# Substitutions in a minibinder against a bacterial DNA repair methyltransferase

The target is a bacterial methylated-DNA--protein-cysteine methyltransferase, which repairs DNA by transferring a stray methyl group onto its own cysteine.

Target sequence: MNEVQMKCETTIGTIFISATSDYITRIFWTKAPVSFVSLDSRTKEAILIKKAKKQIDEYLAGKRKEFDLPIFYEGTTFQKEVWRELCNIPYGKTINYSELAIKVKRPKAVRAVGSANGKNPLSIVVPCHRVIGKSGELSGYAGGVKIKEALLKLEGLK

Starting binder, 72 residues: SVEDFMVSFLAKNGFGGTAFDYLPEFIVFIVEEEDFEDDDELFDKLDSMSDEEKEEFLLKLIPKFKELVRNQ

Predicted structure:
């Protein structure tokens, strides 16, 4: 399966969305090492990317709280455990890194959990922005503190 | 930083370009294998070490970590 990407402009800045014919595989703040597909393309990959872009725009406009997208992420066993638990954090709620460490059954490994959280390949859709420091700190977001703050504000948390 | 050192160490010791991905799993492994109270304690210990001391410490651990990863 070919993985391709599209550069997408949003109200919070530029994102890069990657897909195969069957799955969204990456949503991130920098380009991936794969070919770009044009906005005019009618391939399965391009149609799926445009579906993801539409849902992200709806979310950013406050009109969507959950995503309906086929997603796939590859990673180590530990990374996937962390990312799976992120998907359980509801819109408008946060947890801290210690709580996430407990949820993945590794309560001693708060830094490791934070590292895996920061490597989330599917920004926004897998809600790593909903994990904050114990005192409310916003560090550790791949898109930067300003974007994390904006997403939390959108969800009614700031 | 300690994180940068550990990523570089993993890259040189068999993980190559996947080193960033395995850093969290390596941290979890070390905390458990060496019976640290938590990974803050691990990082505090590593911060107190010279680069040579860090490398010596991590080299003792890498063979068992590689076996663990292979068996997953």
């Amino acid at each position: 399966m070919n993985e391709v990407q599209m550069k997408c402009e949003t109200t919070i800045g530029t994102i890069f969305i990657s897909a195969t014919s069957d799955y969204i595989t990456r949503i991130f703040w920098t380009k991936a090492p794969v070919s770009f597909v044009s906005l005019d393309s009618r391939t399965k990959e391009a149609i799926l990317i445009k579906k993801a872009k539409k849902q992200i725009d709806e979310y950013l406009a406050g009109k969507r709280k959950e995503f309906d997208l086929p997603i796939f992420y590859e990673g180590t066993t530990f990374q996937k455990e962390v990312w799976r638990e992120l998907c359980n954090i509801p819109y408008g709620k946060t947890i801290n890194y210690s709580e996430l460490a407990i949820k993945v059954k590794r309560p001693k490994a708060v830094r490791a959990v934070g590292s895996a959280n920061g490597k989330n390949p599917l920004s926004i859709v897998v809600p790593c922005h909903r994990v904050i420091g114990k005192s409310g700190e916003l560090s550790g977001y791949a898109g930067g503190v300003k974007i994390k703050e904006a997403l939390l504000k959108l969800e009614g948390l700031k | 930083s300690v994180e940068d050192f550990m990523v570089s160490f993993l890259a040189k010791n068999g993980f190559g370009g996947t080193a960033f991905d395995y850093l969290p799993e390596f941290i979890v492994f070390i905390v458990e294998e060496e019976d640290f109270e938590d990974d803050d304690e691990l990082f505090d210990k590593l911060d107190s070490m010279s680069d040579e001391e860090k490398e010596e410490f991590l080299l003792k651990l890498i063979p068992k970590f590689k076996e663990l990863v292979r068996n997953q």

The target's site comprises Thr77, Phe78, Gln79, Val110, Arg111, Ala112, Ser115, Ala116 and Lys119 in helices, and Thr76, Arg106, Lys108 and Ala109 in loops. Below, residues numbered up to 72 are the binder's and higher numbers are the target's.

Every structure and binding outcome here comes from computational prediction, not measurement. Each variant is built on and compared with the running best, initially the starting binder.

## Tryptophan in place of Asp39, arginine in place of Asp40

The predicted effect of this pair on binding is strongly negative, and no reliable pose emerges. In the running best, Asp39 in helix 3 hydrogen-bonds to the target backbone at Lys108, Val110, Arg111 and Ala112, while Asp40 forms a salt bridge with Arg111. Tryptophan probably cannot fit there, and arginine would face a like charge.

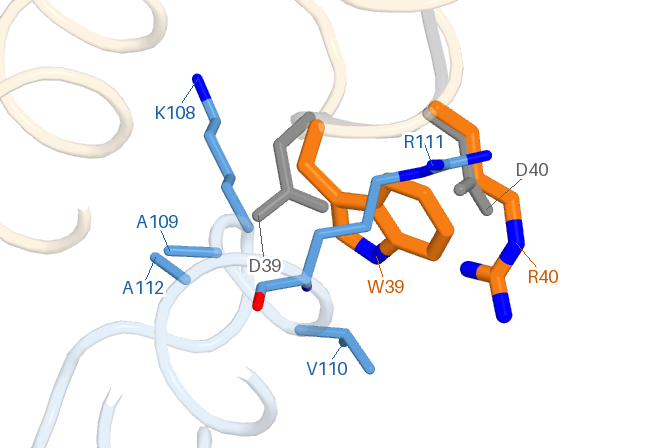
Trp39 and Arg40 overlaid on the earlier pose near target Lys108 to Ala112, with old side chains gray, new ones orange and target residues blue. Throughout, dashed lines are the polar contacts of just the one model drawn; a bond that most other predictions lack is treated as absent in the text.

## Leucine in place of Phe20, glycine in place of Phe43

For these substitutions, the computed effect on binding is unfavorable. Position 20 in helix 2 only grazes Lys119 with either side chain. Glycine in helix 3 gives up Phe43's packing against Arg111, the likelier cause, although Val28 gains contact with Ala109.

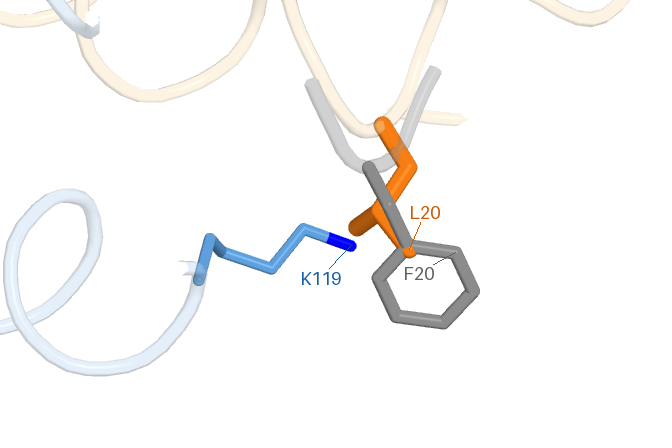
Leucine in place of Phe20, beside target Lys119.

## Arginine in place of Pro24

Bottom line on this arginine: much poorer predicted binding, with no dependable pose. Pro24 in helix 2 rests against Phe78, Ala112 and Ala116. A long cationic side chain is probably too large for that space, and it adds charge to an already basic site.

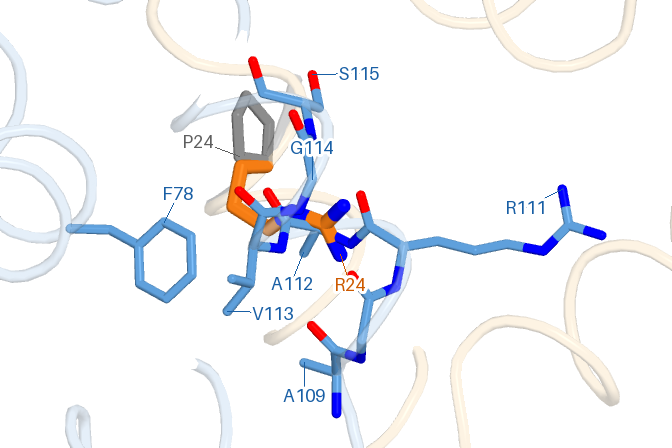
Arg24 overlaid on the earlier pose, with target Phe78 and Ala109 to Ser115.

## Glutamate in place of Asp35

The modelled effect of glutamate on binding is neutral, and the running best stays. Asp35, in a loop, forms a salt bridge with Lys108, whereas the longer glutamate holds no lasting contact. That bridge appears dispensable.

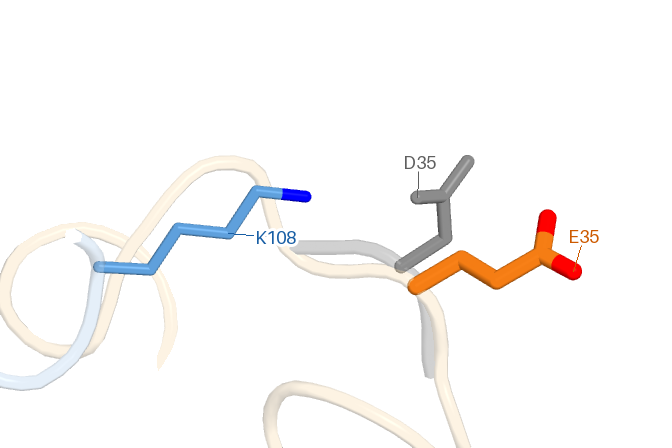
Glutamate in place of Asp35, with target Lys108.

## Valine in place of Glu25, isoleucine in place of Phe43

This variant is predicted to bind far less well and has no trustworthy pose. Glu25 in helix 2 hydrogen-bonds to Thr76 and the Phe78 backbone, which valine's side chain cannot do. Isoleucine also removes the ring lying against Arg111, so either substitution could be responsible.

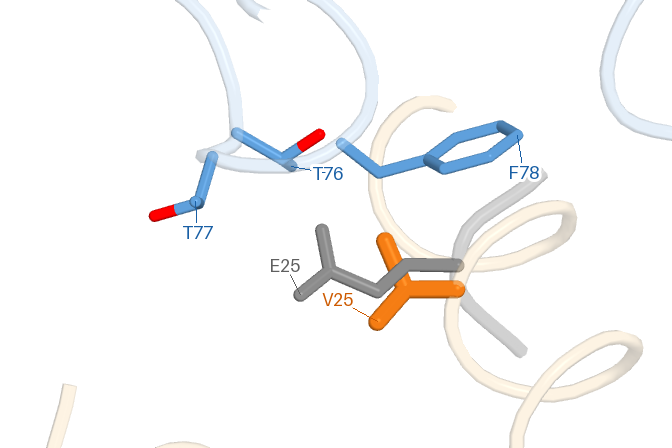
Valine in place of Glu25, with target Thr76, Thr77 and Phe78.

## Asparagine in place of Asp21, alanine in place of Asp38

Bottom line on this pair: much weaker expected binding and an uncertain pose. Asp21 in helix 2 hydrogen-bonds to Gln79, and the loop residue Asp38 lies against Lys108. Removing both negative charges plausibly reduces attraction to the basic site.

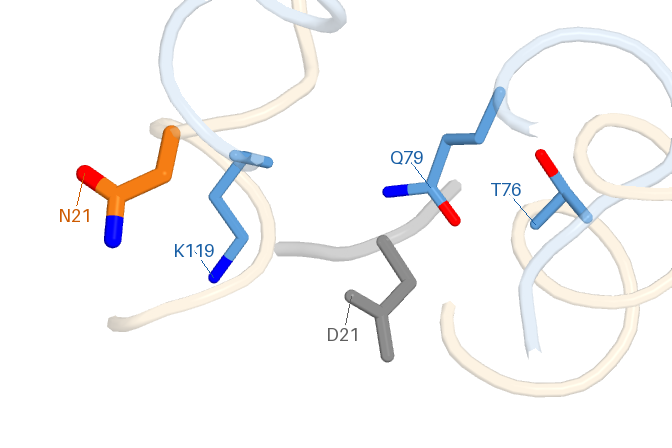
Asn21 overlaid on the earlier pose, with target Thr76, Gln79 and Lys119.

## Asparagine in place of Pro24, glutamate in place of Val31

The predicted effect of these helix 2 substitutions on binding is strongly negative, leaving no convincing pose. Pro24's packing on Phe78 and Val31's on Lys108 both rely on compact nonpolar side chains. The polar replacements may not recover what is lost, though their separate effects are unknown.

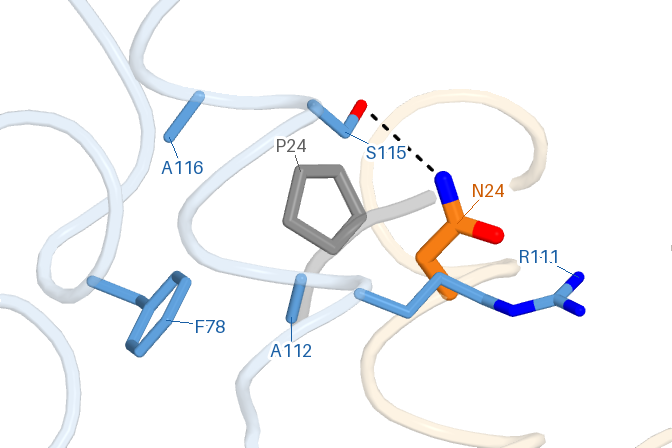
Asparagine in place of Pro24, with target Phe78, Ala112, Ser115 and Ala116.

## Aspartate in place of Gln72

For aspartate here, the computed effect on binding is unfavorable. Gln72, the binder's final loop residue, hydrogen-bonds to Thr77, and so does aspartate. The contacts do not explain the decline.

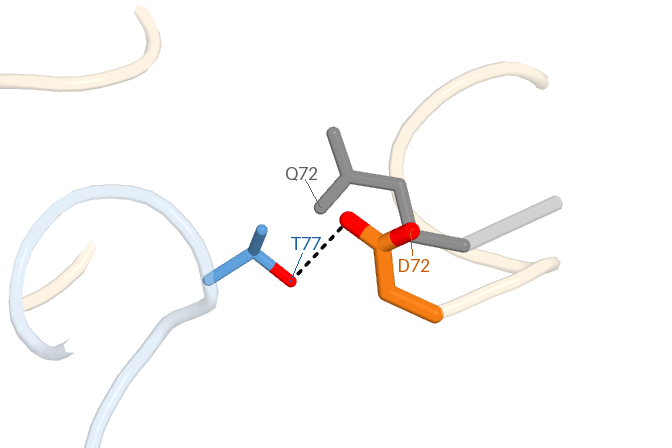
Aspartate in place of Gln72, with target Thr77.

## Glycine in place of Glu25, proline in place of Asp38

Bottom line on this combination: far poorer modelled binding, without a reliable pose. Glycine removes the side chain that meets Thr76 and Phe78 and may loosen helix 2. Proline could also distort the loop beside Lys108, just ahead of Asp39.

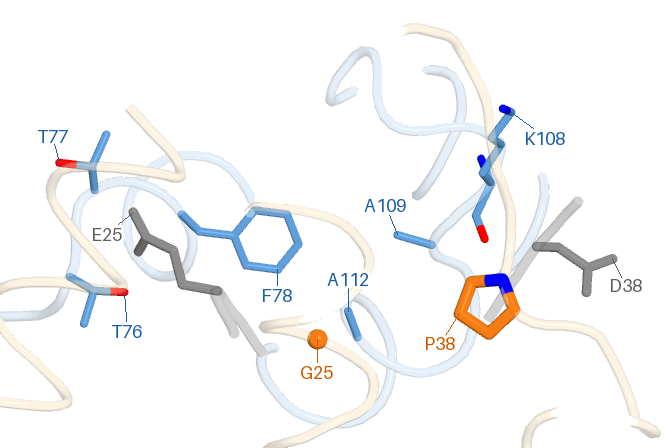
Gly25 and Pro38 overlaid on the earlier pose, with target Thr76, Phe78 and Lys108.

## Glutamate in place of Phe43

The predicted effect of this glutamate on binding is negative. It trades packing on Arg111 for a salt bridge with it. Elsewhere, Asp39 loses its hydrogen bond to Val110 and Ile27 leaves Ala112, while Val28 and Gln72 gain packing on Ala109 and Thr77, respectively. Covering the arginine with a ring seems worth more than pairing with its charge.

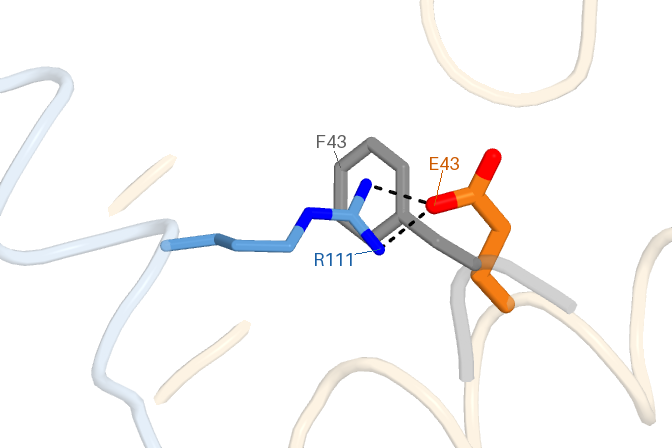
Glutamate in place of Phe43, with target Arg111.

## Isoleucine in place of Leu23, methionine in place of Glu32

This helix 2 pair is expected to bind less well. Position 23 has no persistent target contact before or after. Methionine gives up Glu32's salt bridge with Arg106 and merely brushes Lys108, making the lost charge pair the likelier explanation.

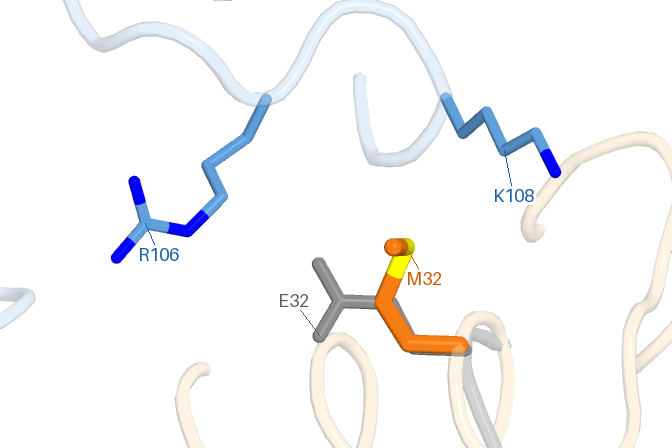
Methionine in place of Glu32, with target Arg106 and Lys108.

## Methionine in place of Pro24, proline in place of Asp38

Bottom line on these substitutions: much poorer predicted binding and no dependable pose. Methionine may crowd the space Pro24 fills beside Phe78 and Ala112. Proline again replaces the aspartate against Lys108, so the cause cannot be pinned on either.

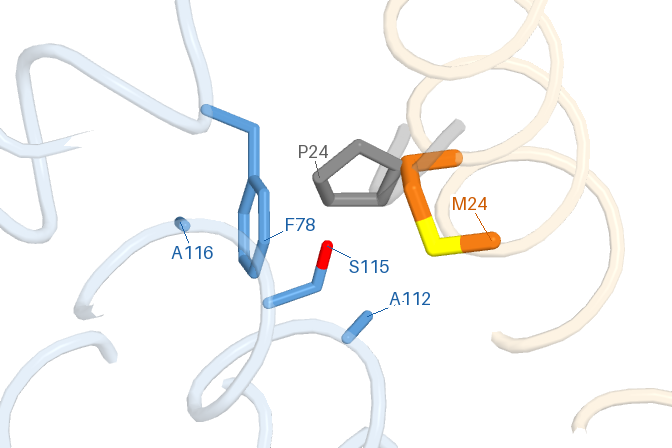
Methionine in place of Pro24, with target Phe78, Ala112, Ser115 and Ala116.

## Asparagine in place of Glu32, alanine in place of Asp39

The computed effect of this pair on binding is strongly negative, and the pose is unresolved. Asparagine lacks the charge for a salt bridge with Arg106. Alanine's side chain cannot accept hydrogen bonds from the backbone of Val110 to Ala112, so two likely anchors go together.

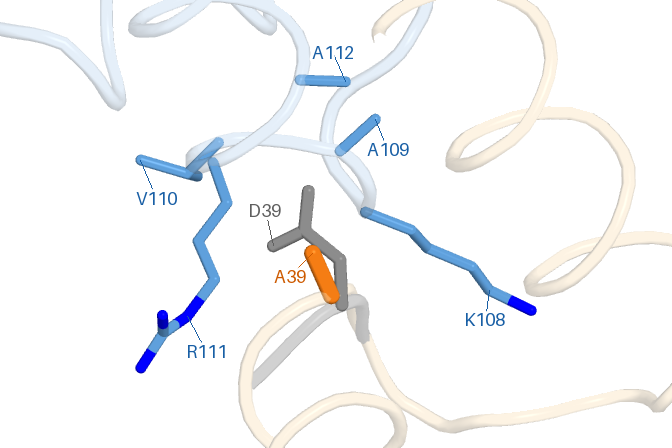
Ala39 overlaid on the earlier pose, with target Lys108 to Ala112.

## Glutamate in place of Asp39, serine in place of Asp40

For this variant, the predicted effect on binding is unfavorable, with no reliable pose. Glutamate keeps Asp39's charge, but its extra carbon may misplace the carboxylate against the target backbone. Serine also forfeits Asp40's charge pairing with Arg111.

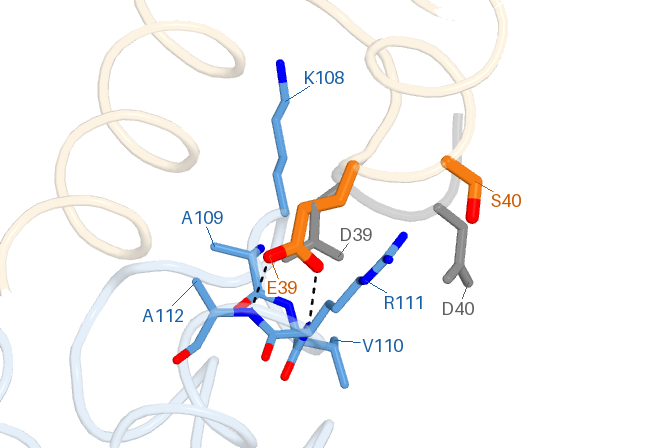
Glu39 and Ser40 in place of the aspartates, with target Lys108 to Ala112.

## Tyrosine in place of Asp39, leucine in place of Phe43

Bottom line on this helix 3 pair: far weaker modelled binding and no credible pose. Tyrosine is probably too bulky to reproduce Asp39's backbone hydrogen bonds, and leucine offers Arg111 no flat face.

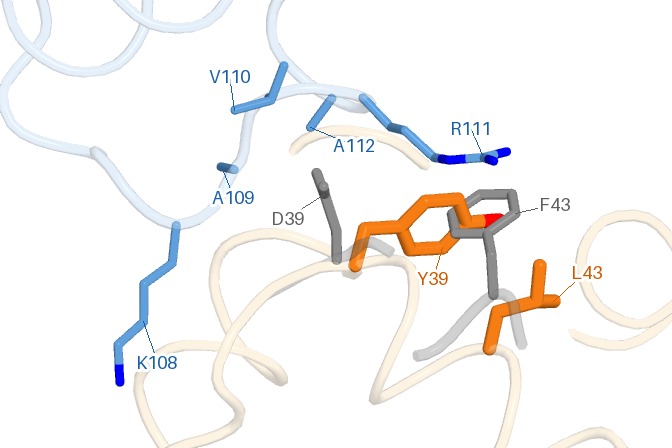
Tyr39 and Leu43 in place of Asp39 and Phe43, with target Lys108 to Ala112.

## Tryptophan in place of Phe43

The predicted effect of this tryptophan on binding is positive, and the variant becomes the running best. Like phenylalanine, it packs against Arg111, and its larger, electron-rich ring probably suits the cationic side chain better. Asp21 gains a salt bridge with Lys119, while Glu25 loses its hydrogen bond to Phe78 and Ile27 its contact with Ala112.

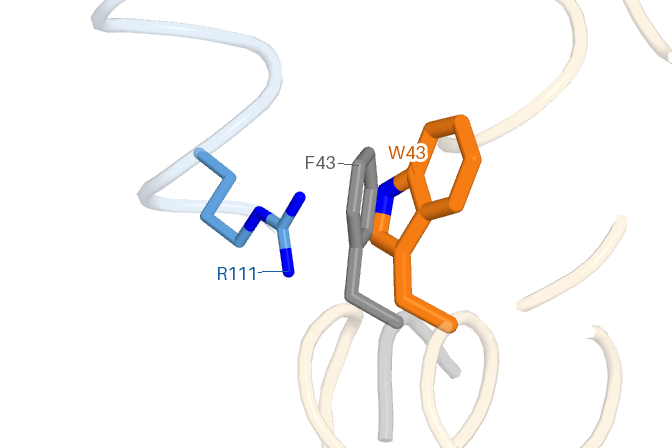
Tryptophan in place of Phe43, with target Arg111.

## Lysine in place of Gln72

For lysine here, the computed effect on binding is strongly unfavorable. Gln72 both touches and hydrogen-bonds to Thr77, whereas lysine only touches it. The missing bond may matter, as may extra positive charge near a basic site.

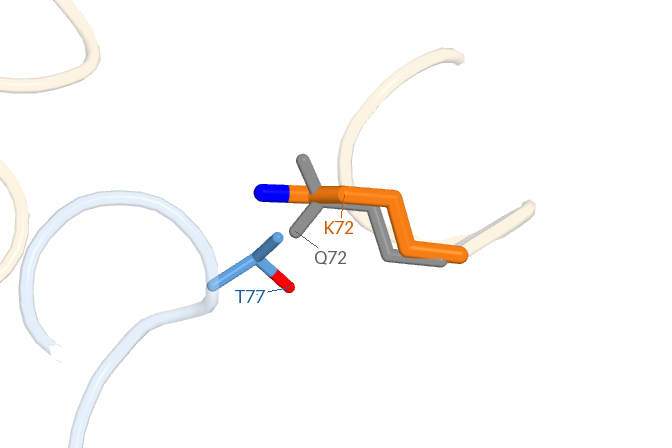
Lysine in place of Gln72, with target Thr77.

## Aspartate in place of Pro24, phenylalanine in place of Ile62

Bottom line on this pair: greatly improved predicted binding, and both substitutions join Trp43 in the running best. Pro24 only packs against Phe78 and Ala112. Aspartate keeps the Phe78 contact, hydrogen-bonds to Ser115 and forms a salt bridge with Lys119, which Asp21 gives up. Phe20's backbone also bonds to Lys119, and Glu25 regains its bond to Phe78.

Position 62 in helix 4 stays clear of the target. Asp24, short and with polar partners in reach, is therefore the likelier source of the gain, though neither substitution is tested alone.

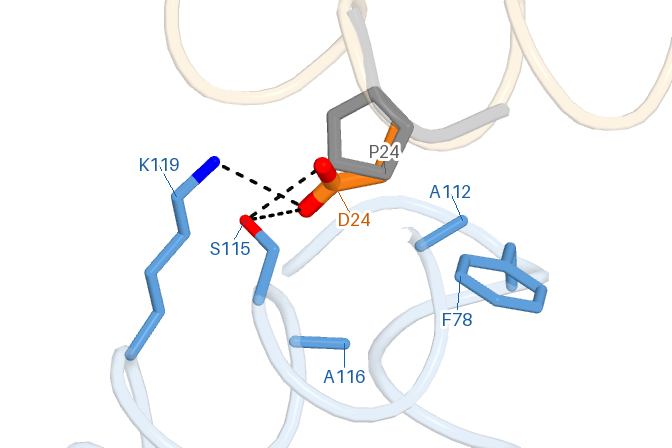
Aspartate in place of Pro24, with target Phe78, Ala112, Ser115, Ala116 and Lys119.

## Serine in place of Glu3, serine in place of Glu25

The modelled effect of these serines on binding is positive, and both are carried forward. Position 3 in helix 1 makes no steady contact either way. Ser25 loses glutamate's hydrogen bonds and only skims Thr76 and Phe78, while Asp24 gains packing on Ala112. A smaller neighbor may let Asp24 settle closer, but the credit cannot be divided. Glu25's bonds appear nonessential, at least alongside Asp24.

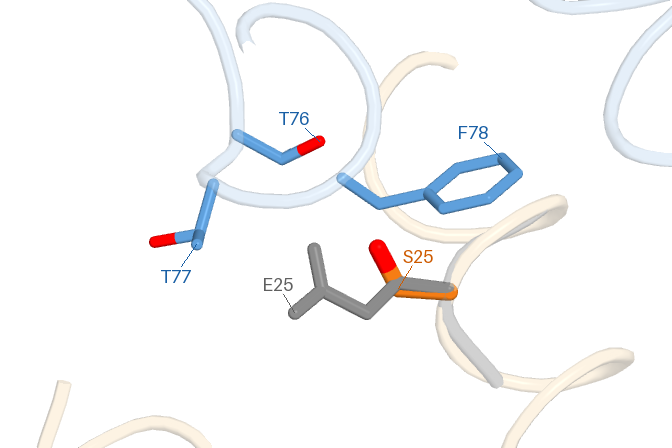
Serine in place of Glu25, with target Thr76, Thr77 and Phe78.

## The final design

The overall best carries Ser3, Asp24, Ser25, Trp43 and Phe62. It is predicted to bind far better than the starting binder, with a confidently modelled interface.

Final sequence: SVSDFMVSFLAKNGFGGTAFDYLDSFIVFIVEEEDFEDDDELWDKLDSMSDEEKEEFLLKLFPKFKELVRNQ

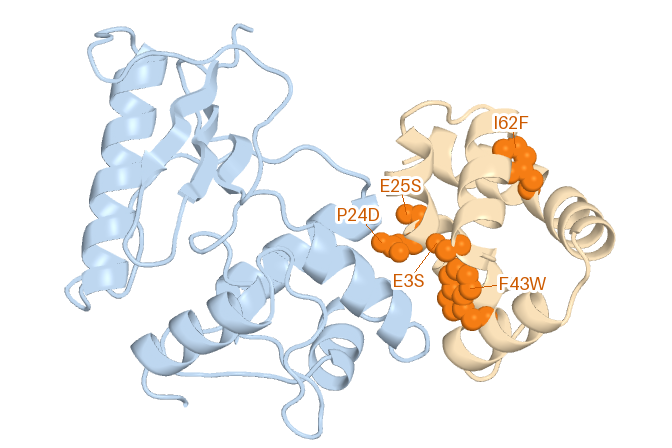
The final complex, target pale blue and binder pale orange, with side chains that differ from the start as orange spheres.

## What the target wants from a binder

The predictions favor short acidic side chains at two places. Asp24 sits against Phe78 and Ala112 while bonding to Ser115, the Ala116 backbone and Lys119. Asp39 engages the backbone of Lys108 and Val110 to Ala112, and every variant replacing it fares worse, although each has a second substitution.

At target Arg111, the models prefer a large aromatic ring at binder position 43, tryptophan over phenylalanine, with Asp40 supplying the salt bridge. They also support keeping Glu32 opposite Arg106, Gln72 at Thr77 and, less directly, Asp21 at Gln79 and Val31 and Asp38 against Lys108. Position 35 accepts either acid, and position 25 can be serine alongside Asp24.

The predictions argue against long or bulky side chains at 24 and 39, nonaromatic residues at 43, proline at 38 and added positive charge facing this basic site.